The surface that the binder covered was a stretch of beta strands and their adjoining loops, where aromatic side chains lay among polar and charged ones. It belonged to the large ribosomal subunit protein uL18 from Alphaproteobacteria, and the binder was a helical minibinder of 73 residues.

Target sequence: MPIQSKKIRRTNRIRFKLKLKPNLRLSLFRSNNHIYAQLIDDEKNITVLSASSAEKKIKDIKSSPKEIAFKVGEVMGERISEKKIKQKISFDRGPYLYHGRVEELAKGVRSKGIKF

Starting binder sequence: GPSVRQSIAQLRRFARDLRNRPDGEELLVEIARDLLRDFRREGRGGQEDMRPMARSVVRRFLRWRRAQAAAAQ

In silico complex, binder last:
Amino acid sequence: MPIQSKKIRRTNRIRFKLKLKPNLRLSLFRSNNHIYAQLIDDEKNITVLSASSAEKKIKDIKSSPKEIAFKVGEVMGERISEKKIKQKISFDRGPYLYHGRVEELAKGVRSKGIKF
Amino acid sequence: GPSVRQSIAQLRRFARDLRNRPDGEELLVEIARDLLRDFRREGRGGQEDMRPMARSVVRRFLRWRRAQAAAAQ
């Protein structure tokens, strides 16, 4: 089985299971220059909240990529708390491994009391 | 990496999220630039196709913002 097909199937299986639960999905998108987080309601097909390193208050911070990712996670966690989100939140790392910037963002969100 | 279709879909999602943010226009432009730069770095050719689509998303966002401001007055 081609490596590309195997990776796509695993990703789709995880996302299918998440859609069957009354959960919000914390989804990540990573570019070479920025990291983006979106809290997605798959039933309504909307983004409830987002945070990213492209935001003015974050993009001017002079820190390592990992430190920036942690800050993005903190901002996301603050926004989740401020909106008083009551639904369960599931972490969807997509095709990315859980390390580096992805891991740091998750730690940042958790540092604000968000469970997943 | 992501296709032109996937990148544009992502940009549209950001545009919807940014509708009520004071920095929404500036942020959406920054995101569009980031996605275009990342797509170009991957050496895919056809950069021209993604650029007009990304510009269209930003222009539609601005038109929507103007319509909302006019309705509020």

Every structure and every effect on binding described here was computed rather than measured. Each step mutated the working design, meaning the best binder so far.

The first step changed D to S at position 17 and R to T at position 37. Under this variant, interaction with the target was predicted to be disfavoured. In the first helix, D17 had rested on target T47, whereas S17 hydrogen-bonded to target Q38 and T47 and touched I46 as the binder shifted. Position 37 only grazed target N33 either way. The added contacts did not explain the loss.

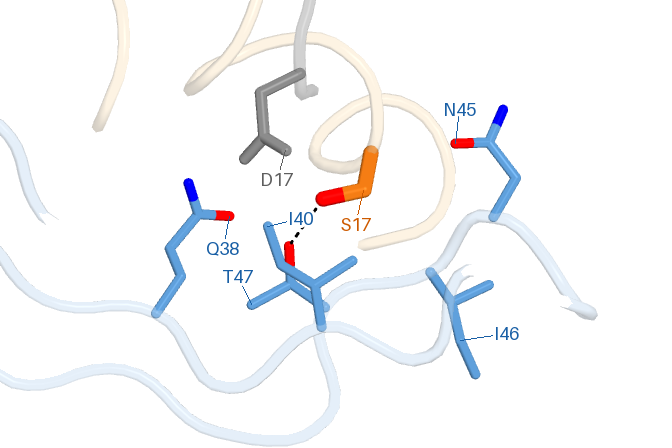
D to S at position 17 near target Q38, I46 and T47, with the old binder laid onto the new pose, the old side chain gray, the new orange and target residues blue. These views use one predicted model apiece and draw its polar contacts as dashes; the text counts only contacts that most of the models share.

The second step changed E to W at position 26, E to I at position 30 and R to H at position 37. Binding was expected to decrease sharply relative to the working design. These second-helix residues had only brushed the target, the glutamates near its K56 and K59, and the variant could not be placed reliably. Losing negative charge beside those lysines may have contributed.

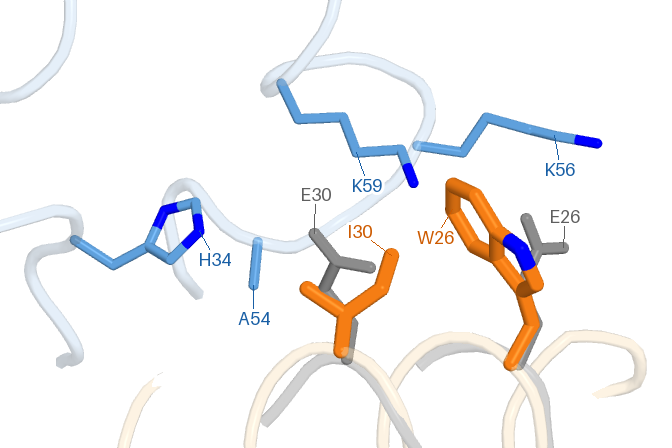
E to I at position 30 and E to W at position 26, laid onto the earlier pose near target H34, A54, K56 and K59.

Changing R to E at position 13 weakened predicted binding. R13 had lain against target Q38, but the shorter, oppositely charged glutamate found no lasting partner, and the binder shifted.

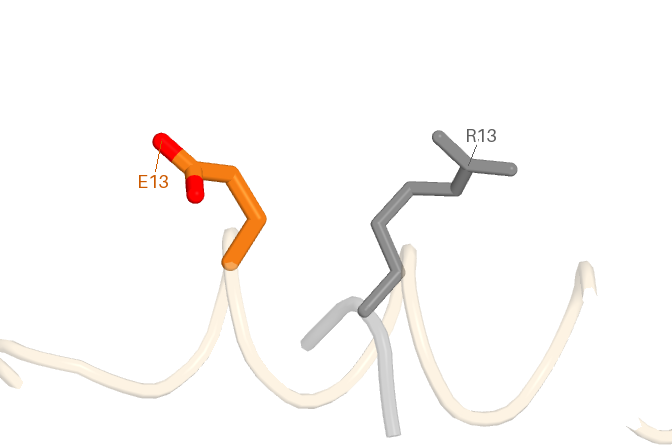
R to E at position 13, with the old binder laid onto the new pose.

Next evaluated were R to T at position 37 and D to Q at position 38, and the result was modelled as a much looser binder. D38 had met target S31 and hydrogen-bonded to both the backbone and side chain of target N32. No dependable pose emerged; the longer, neutral glutamine may have fitted this loop poorly, though it was not tested alone.

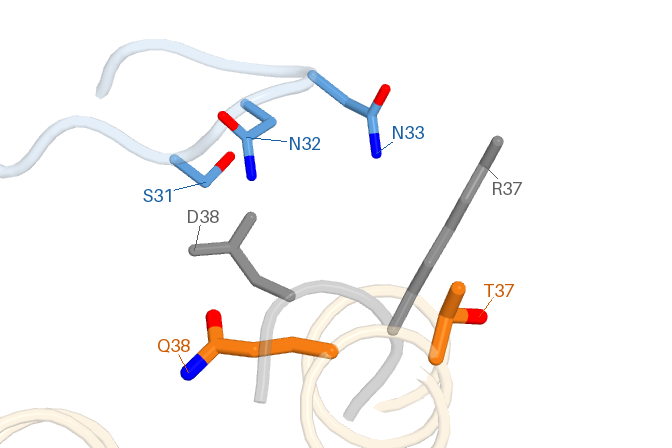
D to Q at position 38 and R to T at position 37, laid onto the earlier pose near target S31, N32 and N33.

When E to Q at position 26 and E to D at position 30 were set against the working design, the predicted advantage went to the working design. One mutation removed a charge and the other shortened a side chain near target K59. Although both glutamates had made only glancing contacts, the variant's placement was uncertain.

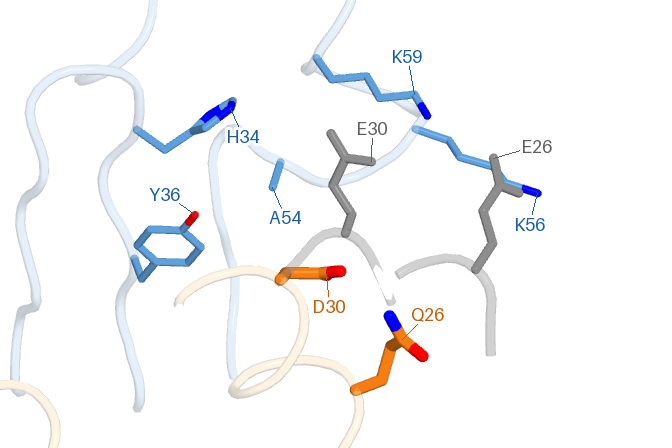
E to D at position 30 and E to Q at position 26, near target H34, A54, K56 and K59.

For P to L at position 2 with Q to F at position 10, the computed effect on binding was favourable. P2 had lacked a steady contact, while L2 reached target F29. Q10 had hydrogen-bonded to target Q38, while F10 nestled against target F29, Y36 and Q38. Covering this aromatic patch with nonpolar side chains probably helped, though their shares could not be separated. Both mutations entered the working design.

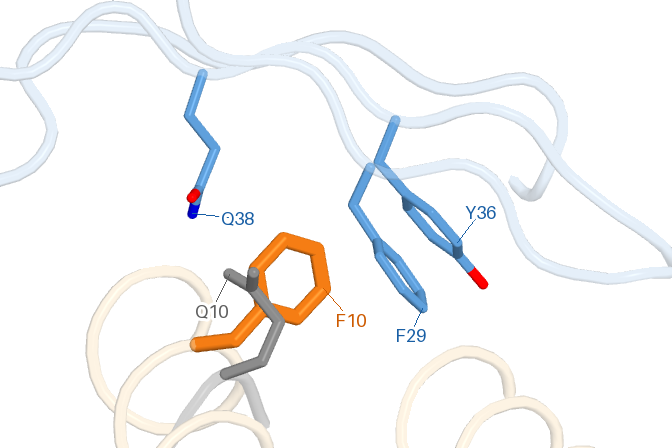
Q to F at position 10, near target F29, Y36 and Q38.

With F to H at position 14, E to D at position 26 and D to E at position 34, interaction was predicted to be strongly disfavoured. F14 had covered target Y36, Q38 and S50, and D34 had hydrogen-bonded to target S31, N33 and Y36. The variant had no trustworthy pose. A more polar ring or an overlong acid could each have disturbed these contacts.

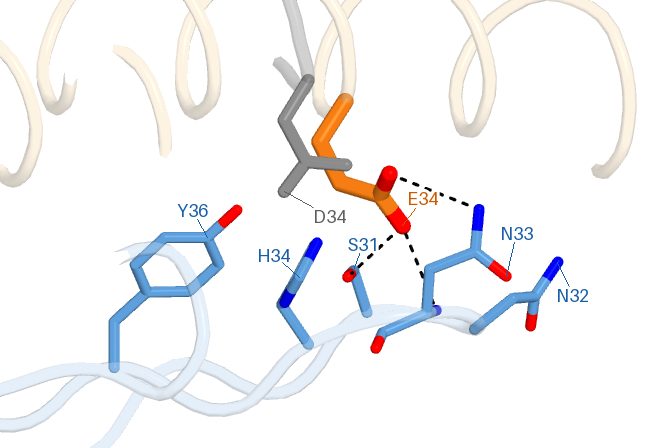
D to E at position 34, near target S31, N33, H34 and Y36.

Once L to F at position 27 and I to V at position 31 were introduced, binding was expected to fall steeply. L27 had sat against target A54 and E55, and I31 against target Y36. Both positions stayed hydrophobic, yet no reliable pose was found, suggesting that shape mattered too.

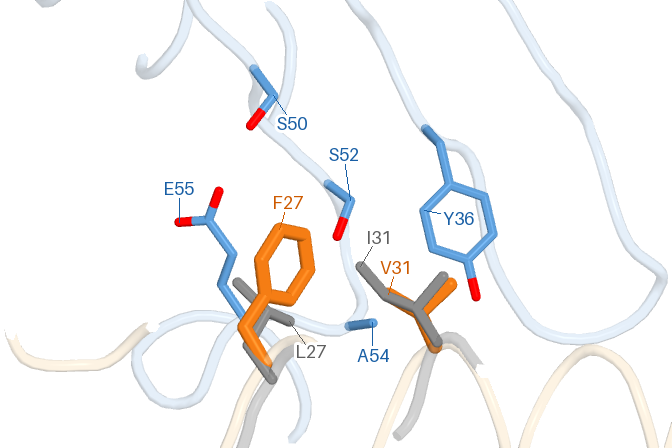
L to F at position 27 and I to V at position 31, near target Y36, A54 and E55.

Changing R to M at position 21 greatly weakened predicted binding. From a binder loop, R21 had formed a salt bridge with target E55, while neutral methionine held no steady contact. The bridge apparently outweighed any repulsion from nearby target R79.

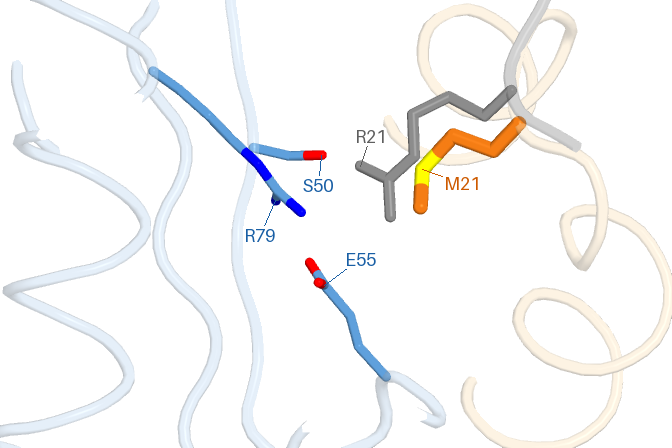
R to M at position 21, near target S50, E55 and R79.

The next step evaluated F to H at position 39, and the result was modelled as a tighter binder than the working design. Neither ring touched the target consistently, so the contacts offered no explanation. The mutation was carried forward.

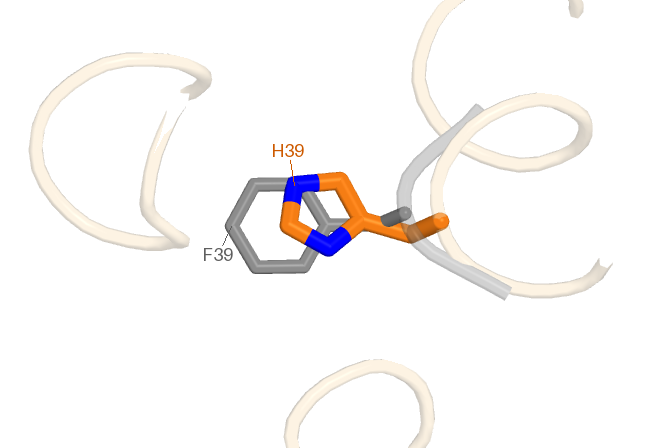
F to H at position 39 of the binder.

Between R to N at position 13 and the working design, the computed advantage lay with the working design. R13 had by now been hydrogen-bonding to target N45, whereas N13 merely skimmed target Q38 and T47. Binder D17 also moved from target T47 to L49 and S50, so the cost may have extended beyond one bond.

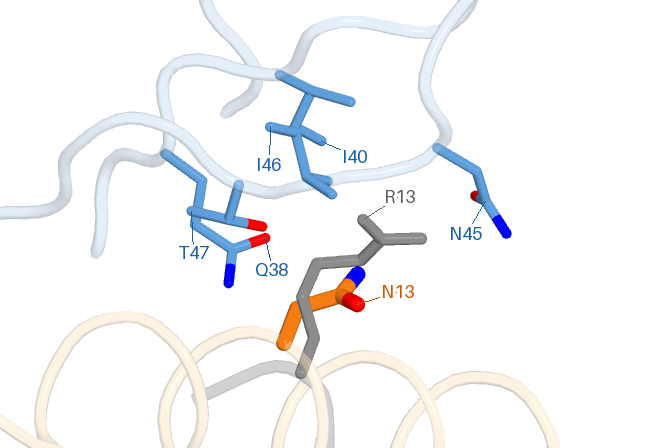
R to N at position 13, near target Q38, N45 and T47.

For I to W at position 31, the predicted effect was very unfavourable. I31 had touched target Y36, and W31 reached target F29 as well, but binder E30 lost its salt bridge to target K59 and binder D34 left target H34. The bulky ring seemed to gain contact at its neighbours' expense.

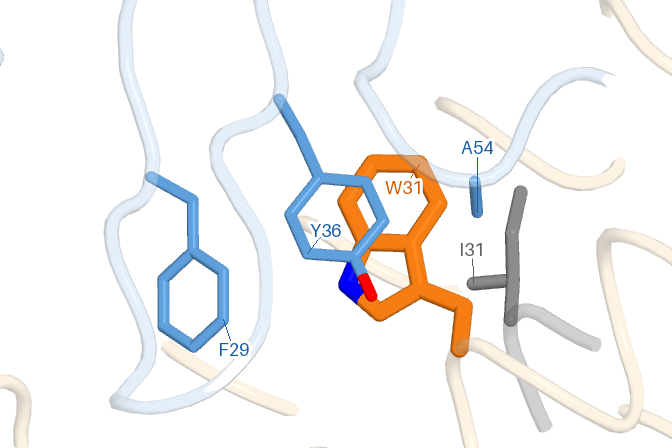
I to W at position 31, near target F29, Y36 and A54.

Under a variant combining R to N at position 13, D to S at position 17 and E to Q at position 30, interaction was predicted to be strongly favoured. N13 gave up arginine's bond to target N45, but lay against target I40 and made a backbone hydrogen bond to target T47. S17 preserved aspartate's contact with target T47 and hydrogen bond to target S50. Q30 rested on target H34, without glutamate's hydrogen bond there or its bridge to target K59.

Meanwhile, binder L2 reached target P95, and binder F10 reached target S27 and L28. Neutral side chains may have let the first helix settle more closely onto the strands. Since N13 alone and S17 in another pairing had lost ground, the benefit appeared to depend on context. All three mutations joined the working design.

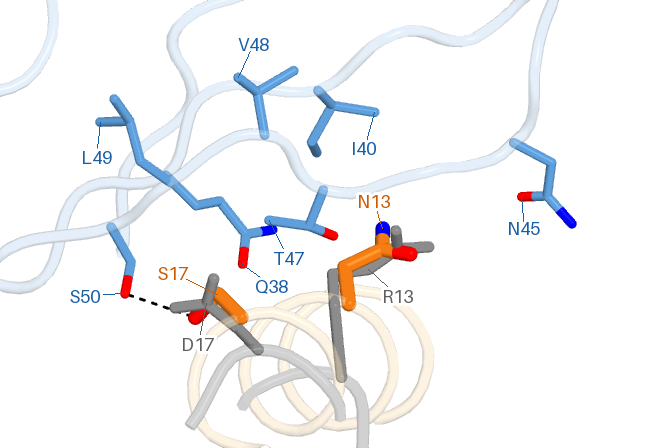
R to N at position 13 and D to S at position 17, near target I40, N45, T47 and S50.

Once F to Y at position 10 was introduced, binding was expected to decrease greatly. Tyrosine kept most of phenylalanine's packing and added hydrogen bonds to the backbone of target S27, F29 and Y36, while binder N13 lost target I40. Burying the hydroxyl may have cost more than those bonds repaid.

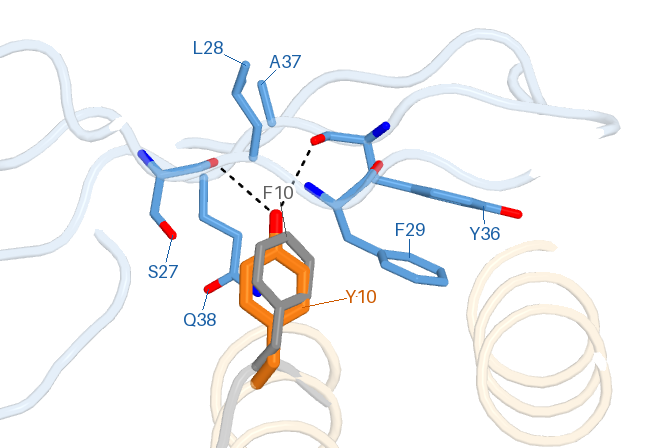
F to Y at position 10, near target S27, F29, Y36 and Q38.

Together, L to F at position 2, F to N at position 14 and S to P at position 17 severely weakened predicted binding. No credible pose remained. The mutations enlarged the residue beside target F29 and P95, removed a ring from target Y36 and put proline inside a helix, any of which could have hurt.

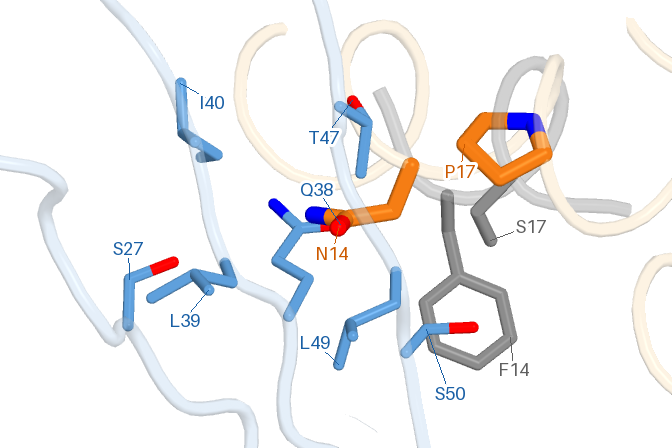
F to N at position 14 and S to P at position 17, laid onto the earlier pose near target Q38, T47 and S50.

Evaluated next were F to H at position 10, N to R at position 13 and I to A at position 31, giving a binder predicted to be far looser. Its placement was unresolved. F10 and I31 had both covered target F29 and Y36, and N13 had met target I40. Thinning the nonpolar cover was a plausible cause.

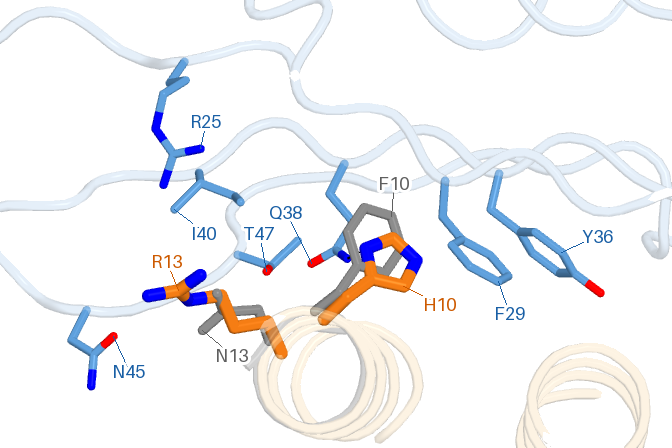
F to H at position 10 and N to R at position 13, near target F29, Y36, Q38 and I40.

Against L to F at position 27, I to E at position 31 and L to K at position 35, the working design held a large predicted advantage. I31 and L35 had both leaned on target F29, where charged replacements would probably be costly to bury, though no dependable pose was available to confirm this.

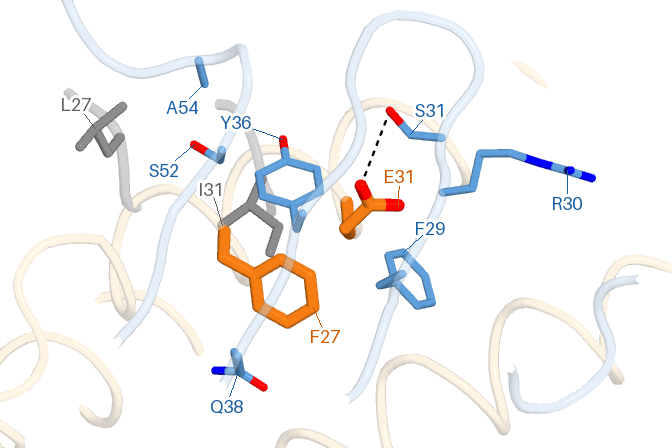
I to E at position 31 and L to F at position 27, near target F29, Y36 and A54.

For F to W at position 14, E to R at position 26 and L to F at position 27, the computed effect was strongly unfavourable. Both larger rings gained contact with target S52. However, R26 faced target K59 with a like charge where E26 had formed a salt bridge, and binder R21 lost its bridge to target E55. The extra packing apparently could not compensate.

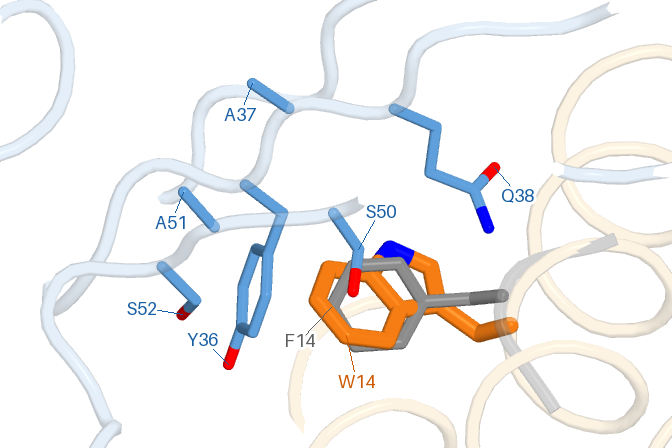
F to W at position 14, near target Y36, Q38, S50, A51 and S52.

With R to Y at position 41, interaction was predicted to be essentially unaffected. R41 had touched target N32 and tyrosine kept no steady contact, suggesting that this contact mattered little. The working design retained arginine.

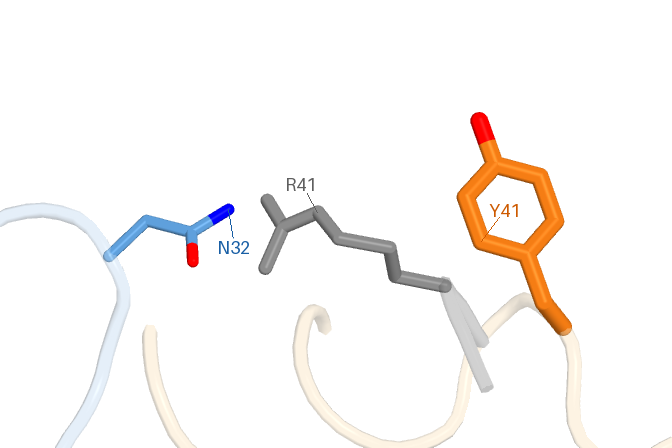
R to Y at position 41, near target N32.

The best design overall therefore carried L2, F10, N13, S17, Q30 and H39. It was predicted to bind far better than the starting design, with a confidently modelled interface.

Final binder sequence: GLSVRQSIAFLRNFARSLRNRPDGEELLVQIARDLLRDHRREGRGGQEDMRPMARSVVRRFLRWRRAQAAAAQ

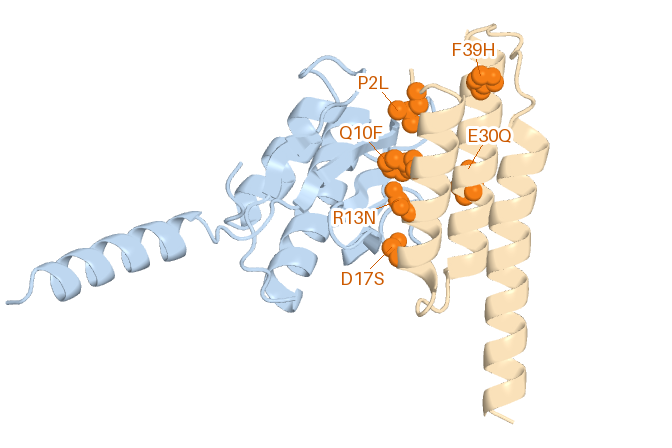
The whole final complex, with the target pale blue, the binder pale orange and side chains that differ from the start as orange spheres.

The predictions favoured a fitted nonpolar cover over target F29, Y36 and Q38, supplied by phenylalanines at binder positions 10 and 14 and aliphatic side chains at 2, 31 and 35, with binder L27 beside target A54. Around it, they favoured neutral polar residues at 13, 17 and 30 as a set, arginine at 21 facing target E55, and glutamate at 26 facing target K59. Aspartates at 34 and 38 were best retained, although neither was tested alone, and histidine at 39 helped for no visible reason. The changes to avoid were a hydroxyl on the ring at 10, tryptophan at 31 and loss of the charge at 21. Combined mutations also argued, less directly, against phenylalanine at 27, proline in the first helix, and polar or charged residues within the nonpolar cover.